Fitting a helical minibinder to a pectinesterase inhibitor domain

An acidic, helical surface poses a chemical problem for a binder. Its carboxylates are already well served by water, so a salt bridge or hydrogen bond has to repay the cost of displacing that water, and nonpolar side chains must find places to pack between the charges. The target here, a pectinesterase inhibitor domain-containing protein from Lamiales, offers such a site. Nothing below was measured in a laboratory: every structure and every outcome is computed.

The target sequence: MIMKIHATKPYNLINSTCLNSSYNNPNINYTFCTTSLHAAAPATATLHGLGATSVTLIVRNVTDTRRYTKRLMRNKKWDGYTRQCLADCFHLFSDAIPSAKQAMRDYDEERFNDANVEISSTMDAVSTCENGFKEGRGSSLVSPLKKRNEDLFQLSAMALSVMRMIQTGSA

The starting binder, a minibinder of 72 residues: NRLKRRLIEQYLEYDEEIERLIEELGKTSGGSSEERERLRQQIEIAIRKLKKIFKKILRVEERDRRERRRRR

Structure prediction before any mutation:
Amino acid sequence: MIMKIHATKPYNLINSTCLNSSYNNPNINYTFCTTSLHAAAPATATLHGLGATSVTLIVRNVTDTRRYTKRLMRNKKWDGYTRQCLADCFHLFSDAIPSAKQAMRDYDEERFNDANVEISSTMDAVSTCENGFKEGRGSSLVSPLKKRNEDLFQLSAMALSVMRMIQTGSA
Amino acid sequence: NRLKRRLIEQYLEYDEEIERLIEELGKTSGGSSEERERLRQQIEIAIRKLKKIFKKILRVEERDRRERRRRR
């Protein structure tokens, strides 16, 4: 192996990428970023590979969240407002899945501006879904999708952050 | 319809962002053609996001029309 042998400070690309991302975007939690990427990224991931991992996680998570929303709609008794919010979210996630899959194709072809549009569309869908619960009568309405929406929002923000680093030539 | 209203609000937010970016481009940065090109790309991206929101509004209208037909 002709890799650098001189052992200075161990450098973890996931950690440095997540540090940069969370510093520049308060919507990205550092621990969420490192945990998600360590669990999913290949051991030899490049910066480009970390972005690809982030987009893959978006597709997986929006698909899972749509399925979970459908289960909530069938298996729980909800008041009328909450039932409508779940139906709206189901529509929004169903609509977002093609966009998330298109973002993966755009990203793999290094069409980063195209991927940006599709990831932002997915992000917007997640925000719109959660805002429905927050606008409920009395802001005390607990969103049954809050954690999943937060995760999707952060994954989307992470992907956009990595794409910005690639496009600006940052590490 | 509440979902439609929320999407219209997103549309207006992108419209306001596009207006701000166009105004910034019109001021012309102090001699950086790269900054002007970056602004043009941001405007193009924002316009495309606006168009996607408009399509979402149309799909919500379609969903609501189908639901009205089934309510009977």
């Amino acid at each position: 192996m002709i890799m650098k042998i001189h052992a200075t400070k161990p450098y973890n690309l996931i950690n440095s990428t997540c540090l940069n991302s969370s510093y520049n975007n308060p919507n990205i939690n550092y621990t969420f970023c490192t945990t998600s990427l360590h669990a999913a990224a290949p051991a030899t991931a490049t910066l480009h590979g970390l972005g690809a991992t982030s987009v893959t996680l978006i597709v997986r998570n929006v698909t899972d969240t749509r399925r979970y929303t459908k289960r909530l709609m069938r298996n729980k008794k909800w008041d009328g407002y909450t039932r409508q919010c779940l139906a709206d979210c189901f529509h929004l996630f169903s609509d977002a899945i093609p966009s998330a899959k298109q973002a993966m194709r755009d990203y793999d072809e290094e069409r980063f501006n195209d991927a940006n549009v599709e990831i932002s569309s997915t992000m917007d869908a997640v925000s719109t879904c959660e805002n429905g619960f927050k606008e409920g009568r009395g802001s005390s309405l607990v969103s049954p999708l809050k954690k999943r929406n937060e995760d999707l929002f952060q994954l989307s923000a992470m992907a956009l952050s990595v794409m910005r680093m690639i496009q600006t030539g940052s590490a | 319809n509440r979902l439609k209203r929320r999407l219209i609000e997103q549309y207006l937010e992108y419209d306001e962002e596009i207006e701000r970016l166009i105004e910034e481009l019109g001021k012309t940065s102090g001699g950086s053609s790269e900054e002007r090109e970056r602004l043009r790309q941001q405007i193009e991206i924002a316009i495309r996001k606006l168009k996607k929101i408009f399509k979402k509004i149309l799909r919500v209208e379609e969903r609501d029309r189908r639901e009205r037909r089934r309510r009977r």

The binder meets the target with two helices. The first lies against target residues Tyr81, Asp88, Leu92, Asp124, Thr128 and Glu135. The second presents a row of arginines and lysines to a strip that includes target Asp114, Glu118, Asp95 and Asp88. Each design makes one mutation in the parent, meaning the best binder so far, and is judged against it.

In the model, Arg48→Lys in the second helix appears to compromise binding severely. The parent's arginine packs against target Asp114 and Val117 and forms a salt bridge with Asp114. Lysine keeps the charge, though with shorter reach and a more compact charged tip. The mutant cannot be placed on the target with confidence, so there are no new contacts to explain the drop. The parent stays.

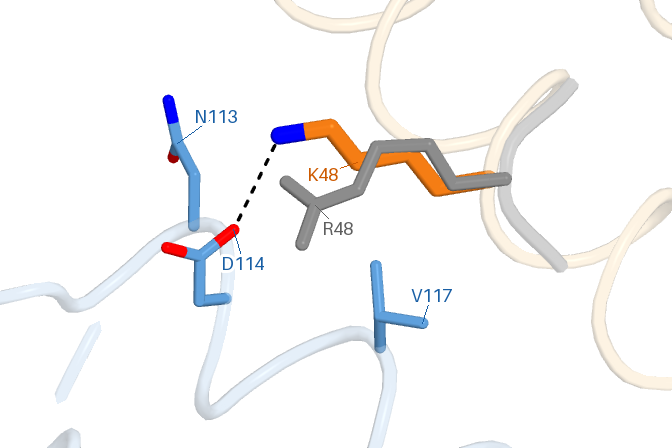
Arg48→Lys near target Asn113, Asp114 and Val117, with the old side chain grey, the new one orange and target residues blue. Each close-up shows one of several predicted models, with close polar atoms joined by dashes; the text follows the consensus of the predictions, so the two can differ.

With Arg38→Tyr, also in the second helix, interaction with the target is predicted to be favoured. The arginine has no lasting contact with the target, and the tyrosine only grazes target Arg164. Removing a positive charge near another arginine may help, but so faint a contact does not really account for the gain. This design becomes the parent.

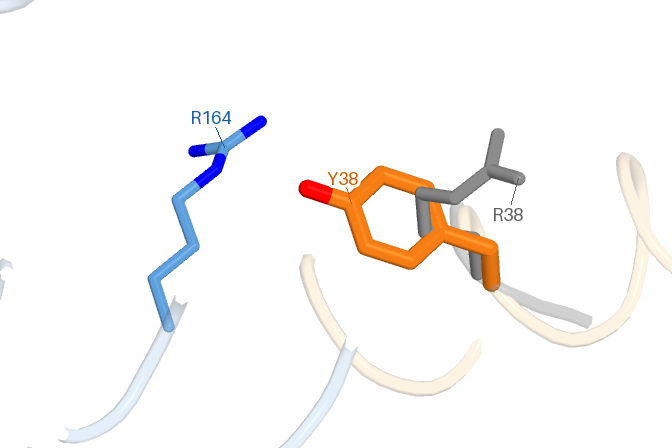
Arg38→Tyr shown with target Arg164.

Should the binder carry Arg63→Tyr, its affinity is expected to fall. Arg63, far along the second helix, forms a salt bridge with target Asp88 and packs against His91, while tyrosine holds on to neither. Binder Arg59 also loses its packing on target Asp95. Binder Arg6 picks up a bridge to Asp88 and Ile53 settles against target Asp124, apparently without making up the loss. The mutation is dropped.

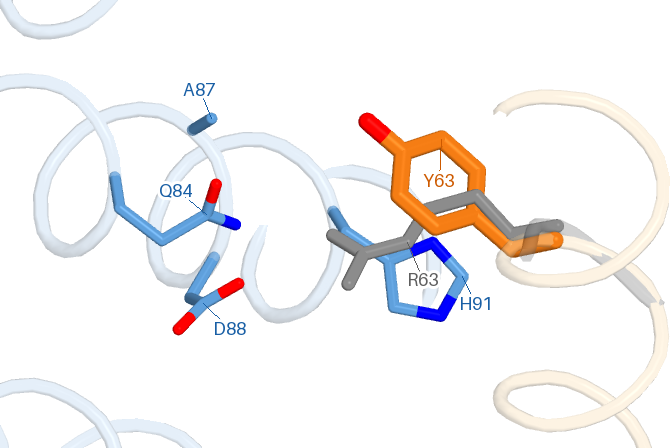
Arg63→Tyr beside target Gln84, Ala87, Asp88 and His91.

Lys56→Tyr appears to compromise modelled binding heavily. From the second helix, the lysine hydrogen-bonds to both the side chain and the backbone of target Ser121. Tyrosine packs against target Leu92 and Asp95 instead. Binder Arg59 loses its packing on Asp95, and Arg63 its bridge to target Asp88, which pairs with binder Arg6. The ring probably both forfeits the serine bonds and unsettles its neighbours along the helix. Lys56 is retained.

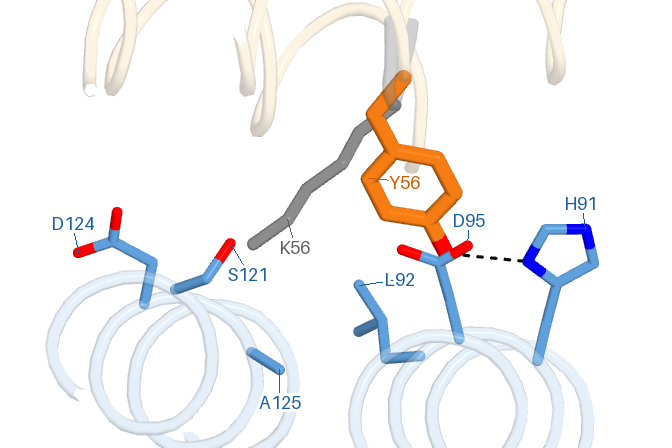
Lys56→Tyr among target His91, Leu92, Asp95, Ser121, Asp124 and Ala125.

Under the Ile53→Val variant, the computed interaction is essentially unaffected. This second-helix isoleucine only brushes target Asp124, and valine, one carbon smaller, has no regular contact. Elsewhere, binder Val60 gains packing on target His91, while Gln10 loses its hydrogen bond to the Asp124 backbone. Trimming such a marginal contact seems to cost little, and the parent is unchanged.

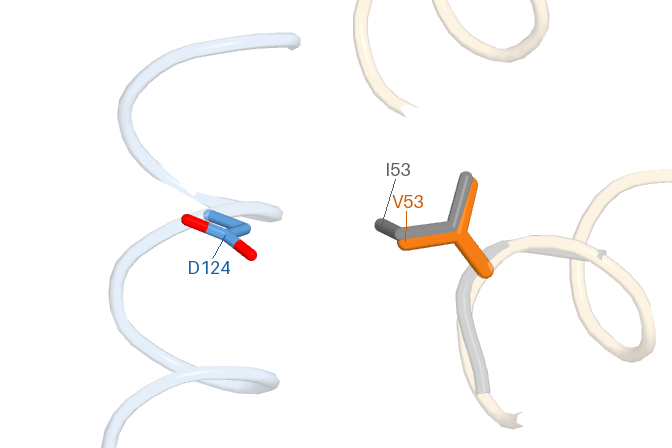
Ile53→Val next to target Asp124.

If the binder carries Lys49→Arg, its predicted affinity holds steady. The lysine, in the second helix, hydrogen-bonds to target Asn116 and Ser120 and packs against Val117 and Ser120. Arginine keeps the Ser120 packing but trades the rest for a salt bridge with target Asp124. Binder Arg6 also gains a bridge to target Asp88, and Ile45 packs on target Asn116. The exchange looks roughly even, a reminder that new salt bridges need not be a net gain. The parent keeps its lysine.

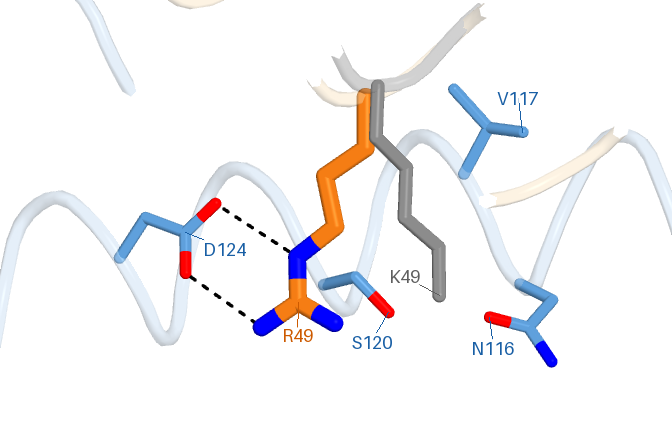
Lys49→Arg with target Asn116, Val117, Ser120 and Asp124.

By prediction, Leu3→Ala weakens binding sharply. Near the start of the first helix, the leucine packs against target Asp88 and Leu92, whereas alanine touches only Asp88. Binder Arg6 loses its hydrogen bond to target Tyr81, although Arg6, Leu7 and Ile53 find new packing on target Asn131, Thr128 and Asp124, respectively. The leucine-to-leucine contact is plausibly a hydrophobic anchor that a methyl group is too short to supply. Leu3 stays.

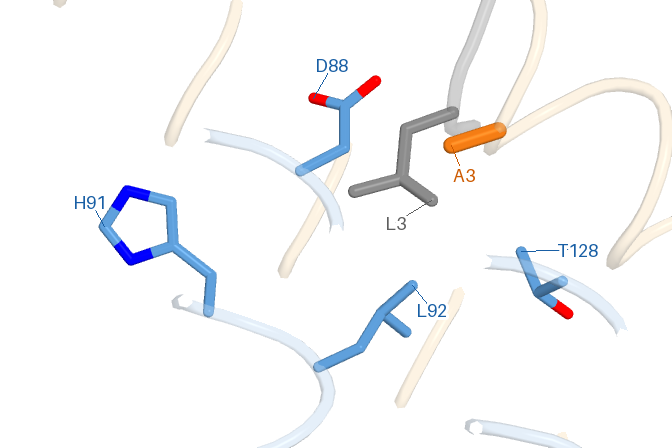
Leu3→Ala facing target Asp88, His91, Leu92 and Thr128.

With Arg48→Met, interaction with the target is expected to be about the same. Methionine preserves the packing on target Asp114 and Val117 but cannot form the salt bridge. Binder Lys52 gains a hydrogen bond to target Ser99, and Val60 packs on target His91. The charge at position 48 therefore seems dispensable, which makes the lysine result harder to explain. The parent keeps arginine.

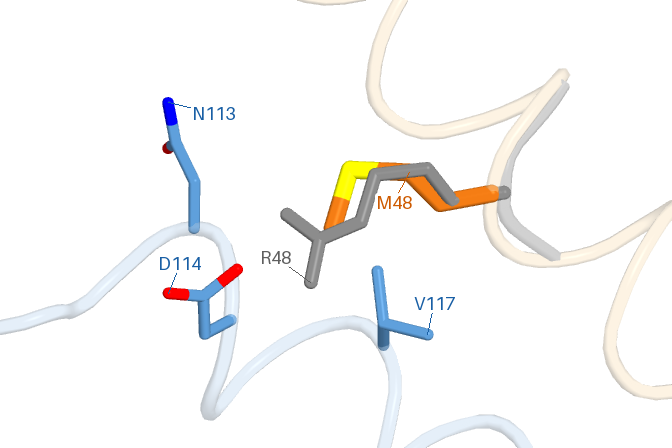
Arg48→Met against target Asn113, Asp114 and Val117.

Should the binder carry Gln10→Val, its affinity is predicted to rise. In the first helix, the glutamine packs on target Asp124 and hydrogen-bonds to its backbone and to Thr128. Valine keeps only the packing, but new contacts appear elsewhere: binder Leu7 packs on target Thr128, Lys52 hydrogen-bonds to target Ser99, and Lys56 forms a salt bridge with target Asp95. The smaller side chain may let the helices seat better, and the glutamine's hydrogen bonds may have been worth little more than those it could make with water. This design, carrying Tyr38 and Val10, becomes the parent.

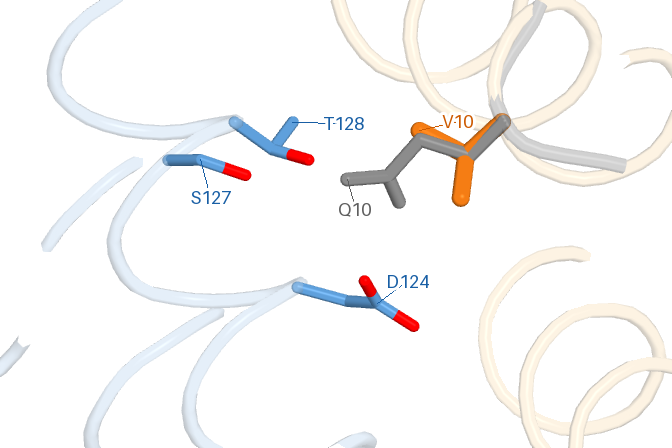
Gln10→Val beside target Asp124, Ser127 and Thr128.

In the calculation, Gln41→Asp appears to be neutral. The glutamine, early in the second helix, makes only a glancing contact with target Asn113, and aspartate turns this into a hydrogen bond. A bond at the rim of an interface competes with water, which may be why it adds nothing evident. The mutation is not carried forward.

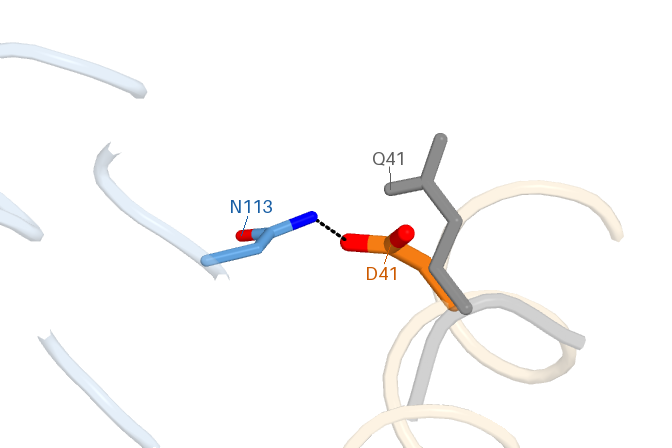
Gln41→Asp near target Asn113.

Under the Leu3→Lys variant, the modelled interaction is strongly disfavoured. Leucine's packing on target Asp88 and Leu92 gives way to a complex with no reliable placement at all. Lysine might seem a natural partner for Asp88, but it would also bring a charge up against Leu92. Together with the alanine result, this suggests that the position needs both bulk and nonpolar character. The parent stands.

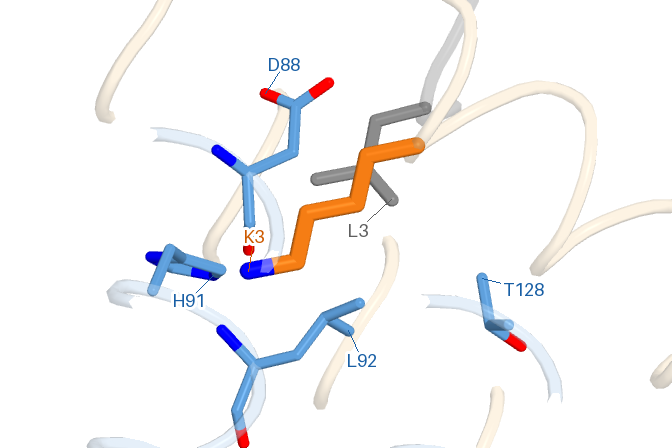
Leu3→Lys, laid onto the parent's pose, with target Asp88, His91, Leu92 and Thr128.

If the binder carries Tyr14→Leu, its computed affinity falls. This first-helix tyrosine both packs on target Asp124 and hydrogen-bonds to it. Leucine, shorter and lacking a hydroxyl, makes no stable contact. Binder Val10 loses its own packing on Asp124, and Lys52 loses its bond to target Ser99 while gaining packing on Glu118. Tyrosine probably helps hold this part of the helix in place, and it is retained.

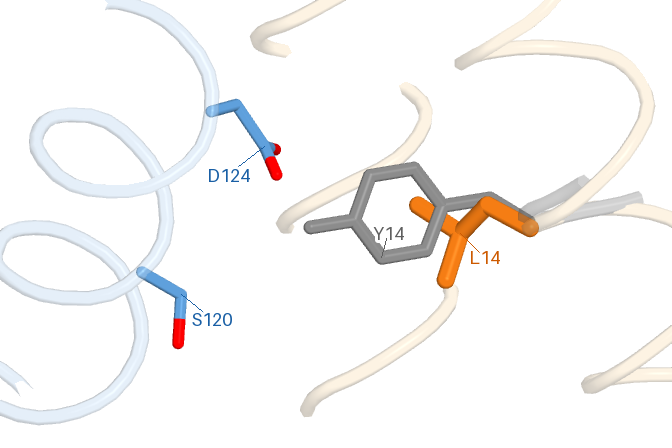
Tyr14→Leu with target Ser120 and Asp124.

Arg48→Phe appears to be neutral for predicted binding. The ring keeps the packing on target Val117 and gives up both the packing and the salt bridge with Asp114. Arginine, methionine and phenylalanine all touch Val117, so that contact may matter more than the charge, though it does not explain why lysine fares so differently. The parent is unchanged.

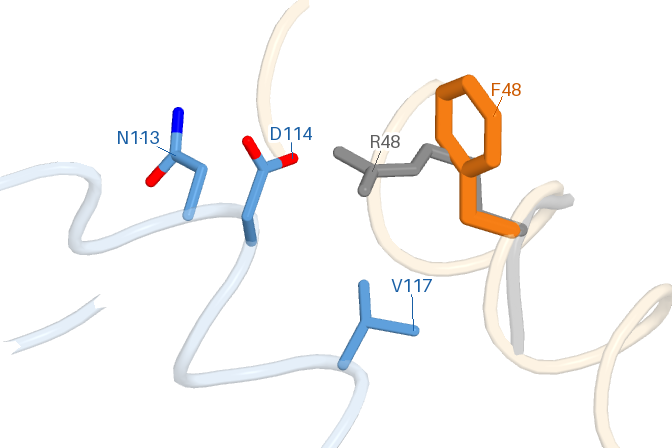
Arg48→Phe alongside target Asn113, Asp114 and Val117.

With Ile45→Leu, the interaction is predicted to be unaffected. Both isomers pack against target Asn113 from the second helix, and no other contact changes. This spot seems indifferent to where the side chain branches, and Ile45 stays.

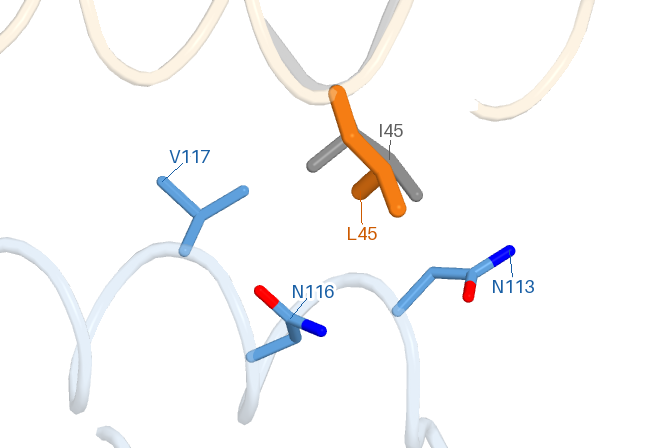
Ile45→Leu near target Asn113, Asn116 and Val117.

Should the binder carry Arg5→Glu, its affinity is expected to hold steady. The charge reversal removes a first-helix salt bridge with target Glu135, and the glutamate finds no consistent partner. Binder Arg2 gives up its packing on target Tyr81 and bridges to Glu135, while Lys52 gains packing on target Glu118. A neighbouring arginine seems able to cover for the missing one. The parent keeps Arg5.

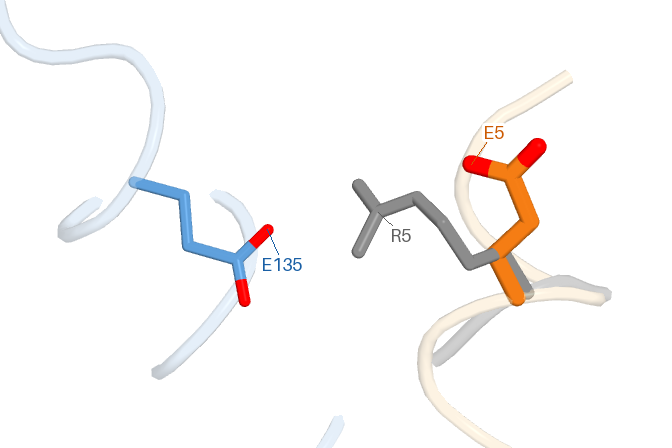
Arg5→Glu shown with target Glu135.

In the model, Arg63→His appears to compromise binding. Like tyrosine, histidine keeps neither the salt bridge to target Asp88 nor the packing on His91. Binder Arg59 again loses its packing on target Asp95, and Lys56 no longer packs on target Ser121. Histidine is shorter than arginine and mostly uncharged at neutral pH, so both substitutions point to a need for reach and positive charge. The mutation is dropped.

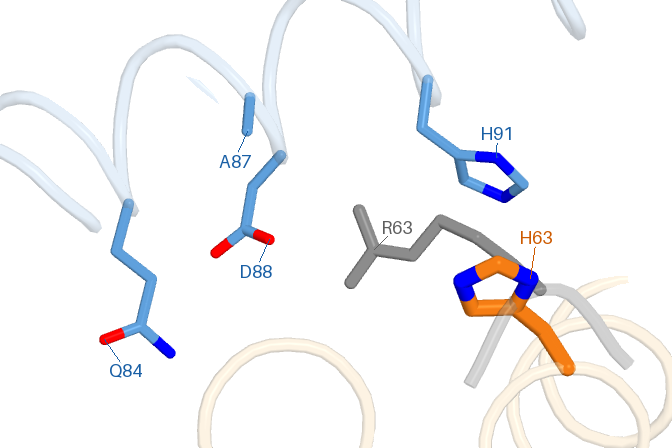
Arg63→His beside target Gln84, Ala87, Asp88 and His91.

The best design overall carries Arg38→Tyr and Gln10→Val. It is predicted to bind better than the starting binder, and its interface is modelled with confidence.

Its sequence: NRLKRRLIEVYLEYDEEIERLIEELGKTSGGSSEEREYLRQQIEIAIRKLKKIFKKILRVEERDRRERRRRR

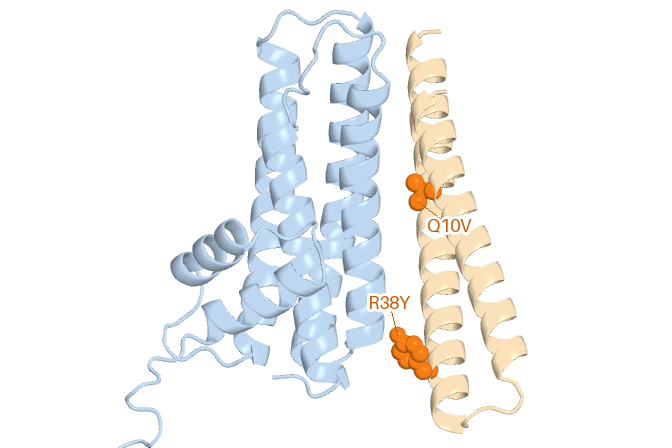
The whole final complex, with the target pale blue, the binder pale orange and the side chains that differ from the start as orange spheres.

For this target, the predictions favour a binder with a few well-matched anchors. On the first helix, they call for a bulky nonpolar residue such as leucine at position 3, against target Leu92, and a tyrosine at 14 to pack on and hydrogen-bond to target Asp124. Compact valine is preferred to glutamine at 10. On the second helix, they favour long, positive side chains: lysine at 56 for target Ser121 and Asp95, and arginine at 63 for target Asp88 and His91. Tyrosine is preferred to arginine at 38, for reasons the contacts leave unclear. Binder Arg6, Lys52 and Arg59 also form salt bridges, with target Glu135, Glu118 and Asp95 respectively, but their importance is untested.

Binder positions 5, 41, 45, 49 and 53 tolerate the substitutions tried, and position 48 accepts arginine, methionine or phenylalanine against target Val117. The predictions argue against shrinking or charging position 3, replacing Tyr14 with leucine, putting rings in place of Lys56 or Arg63, and using lysine at 48. Even on this acidic surface, they favour charge at particular positions, and an added salt bridge or hydrogen bond does not by itself promise tighter modelled binding.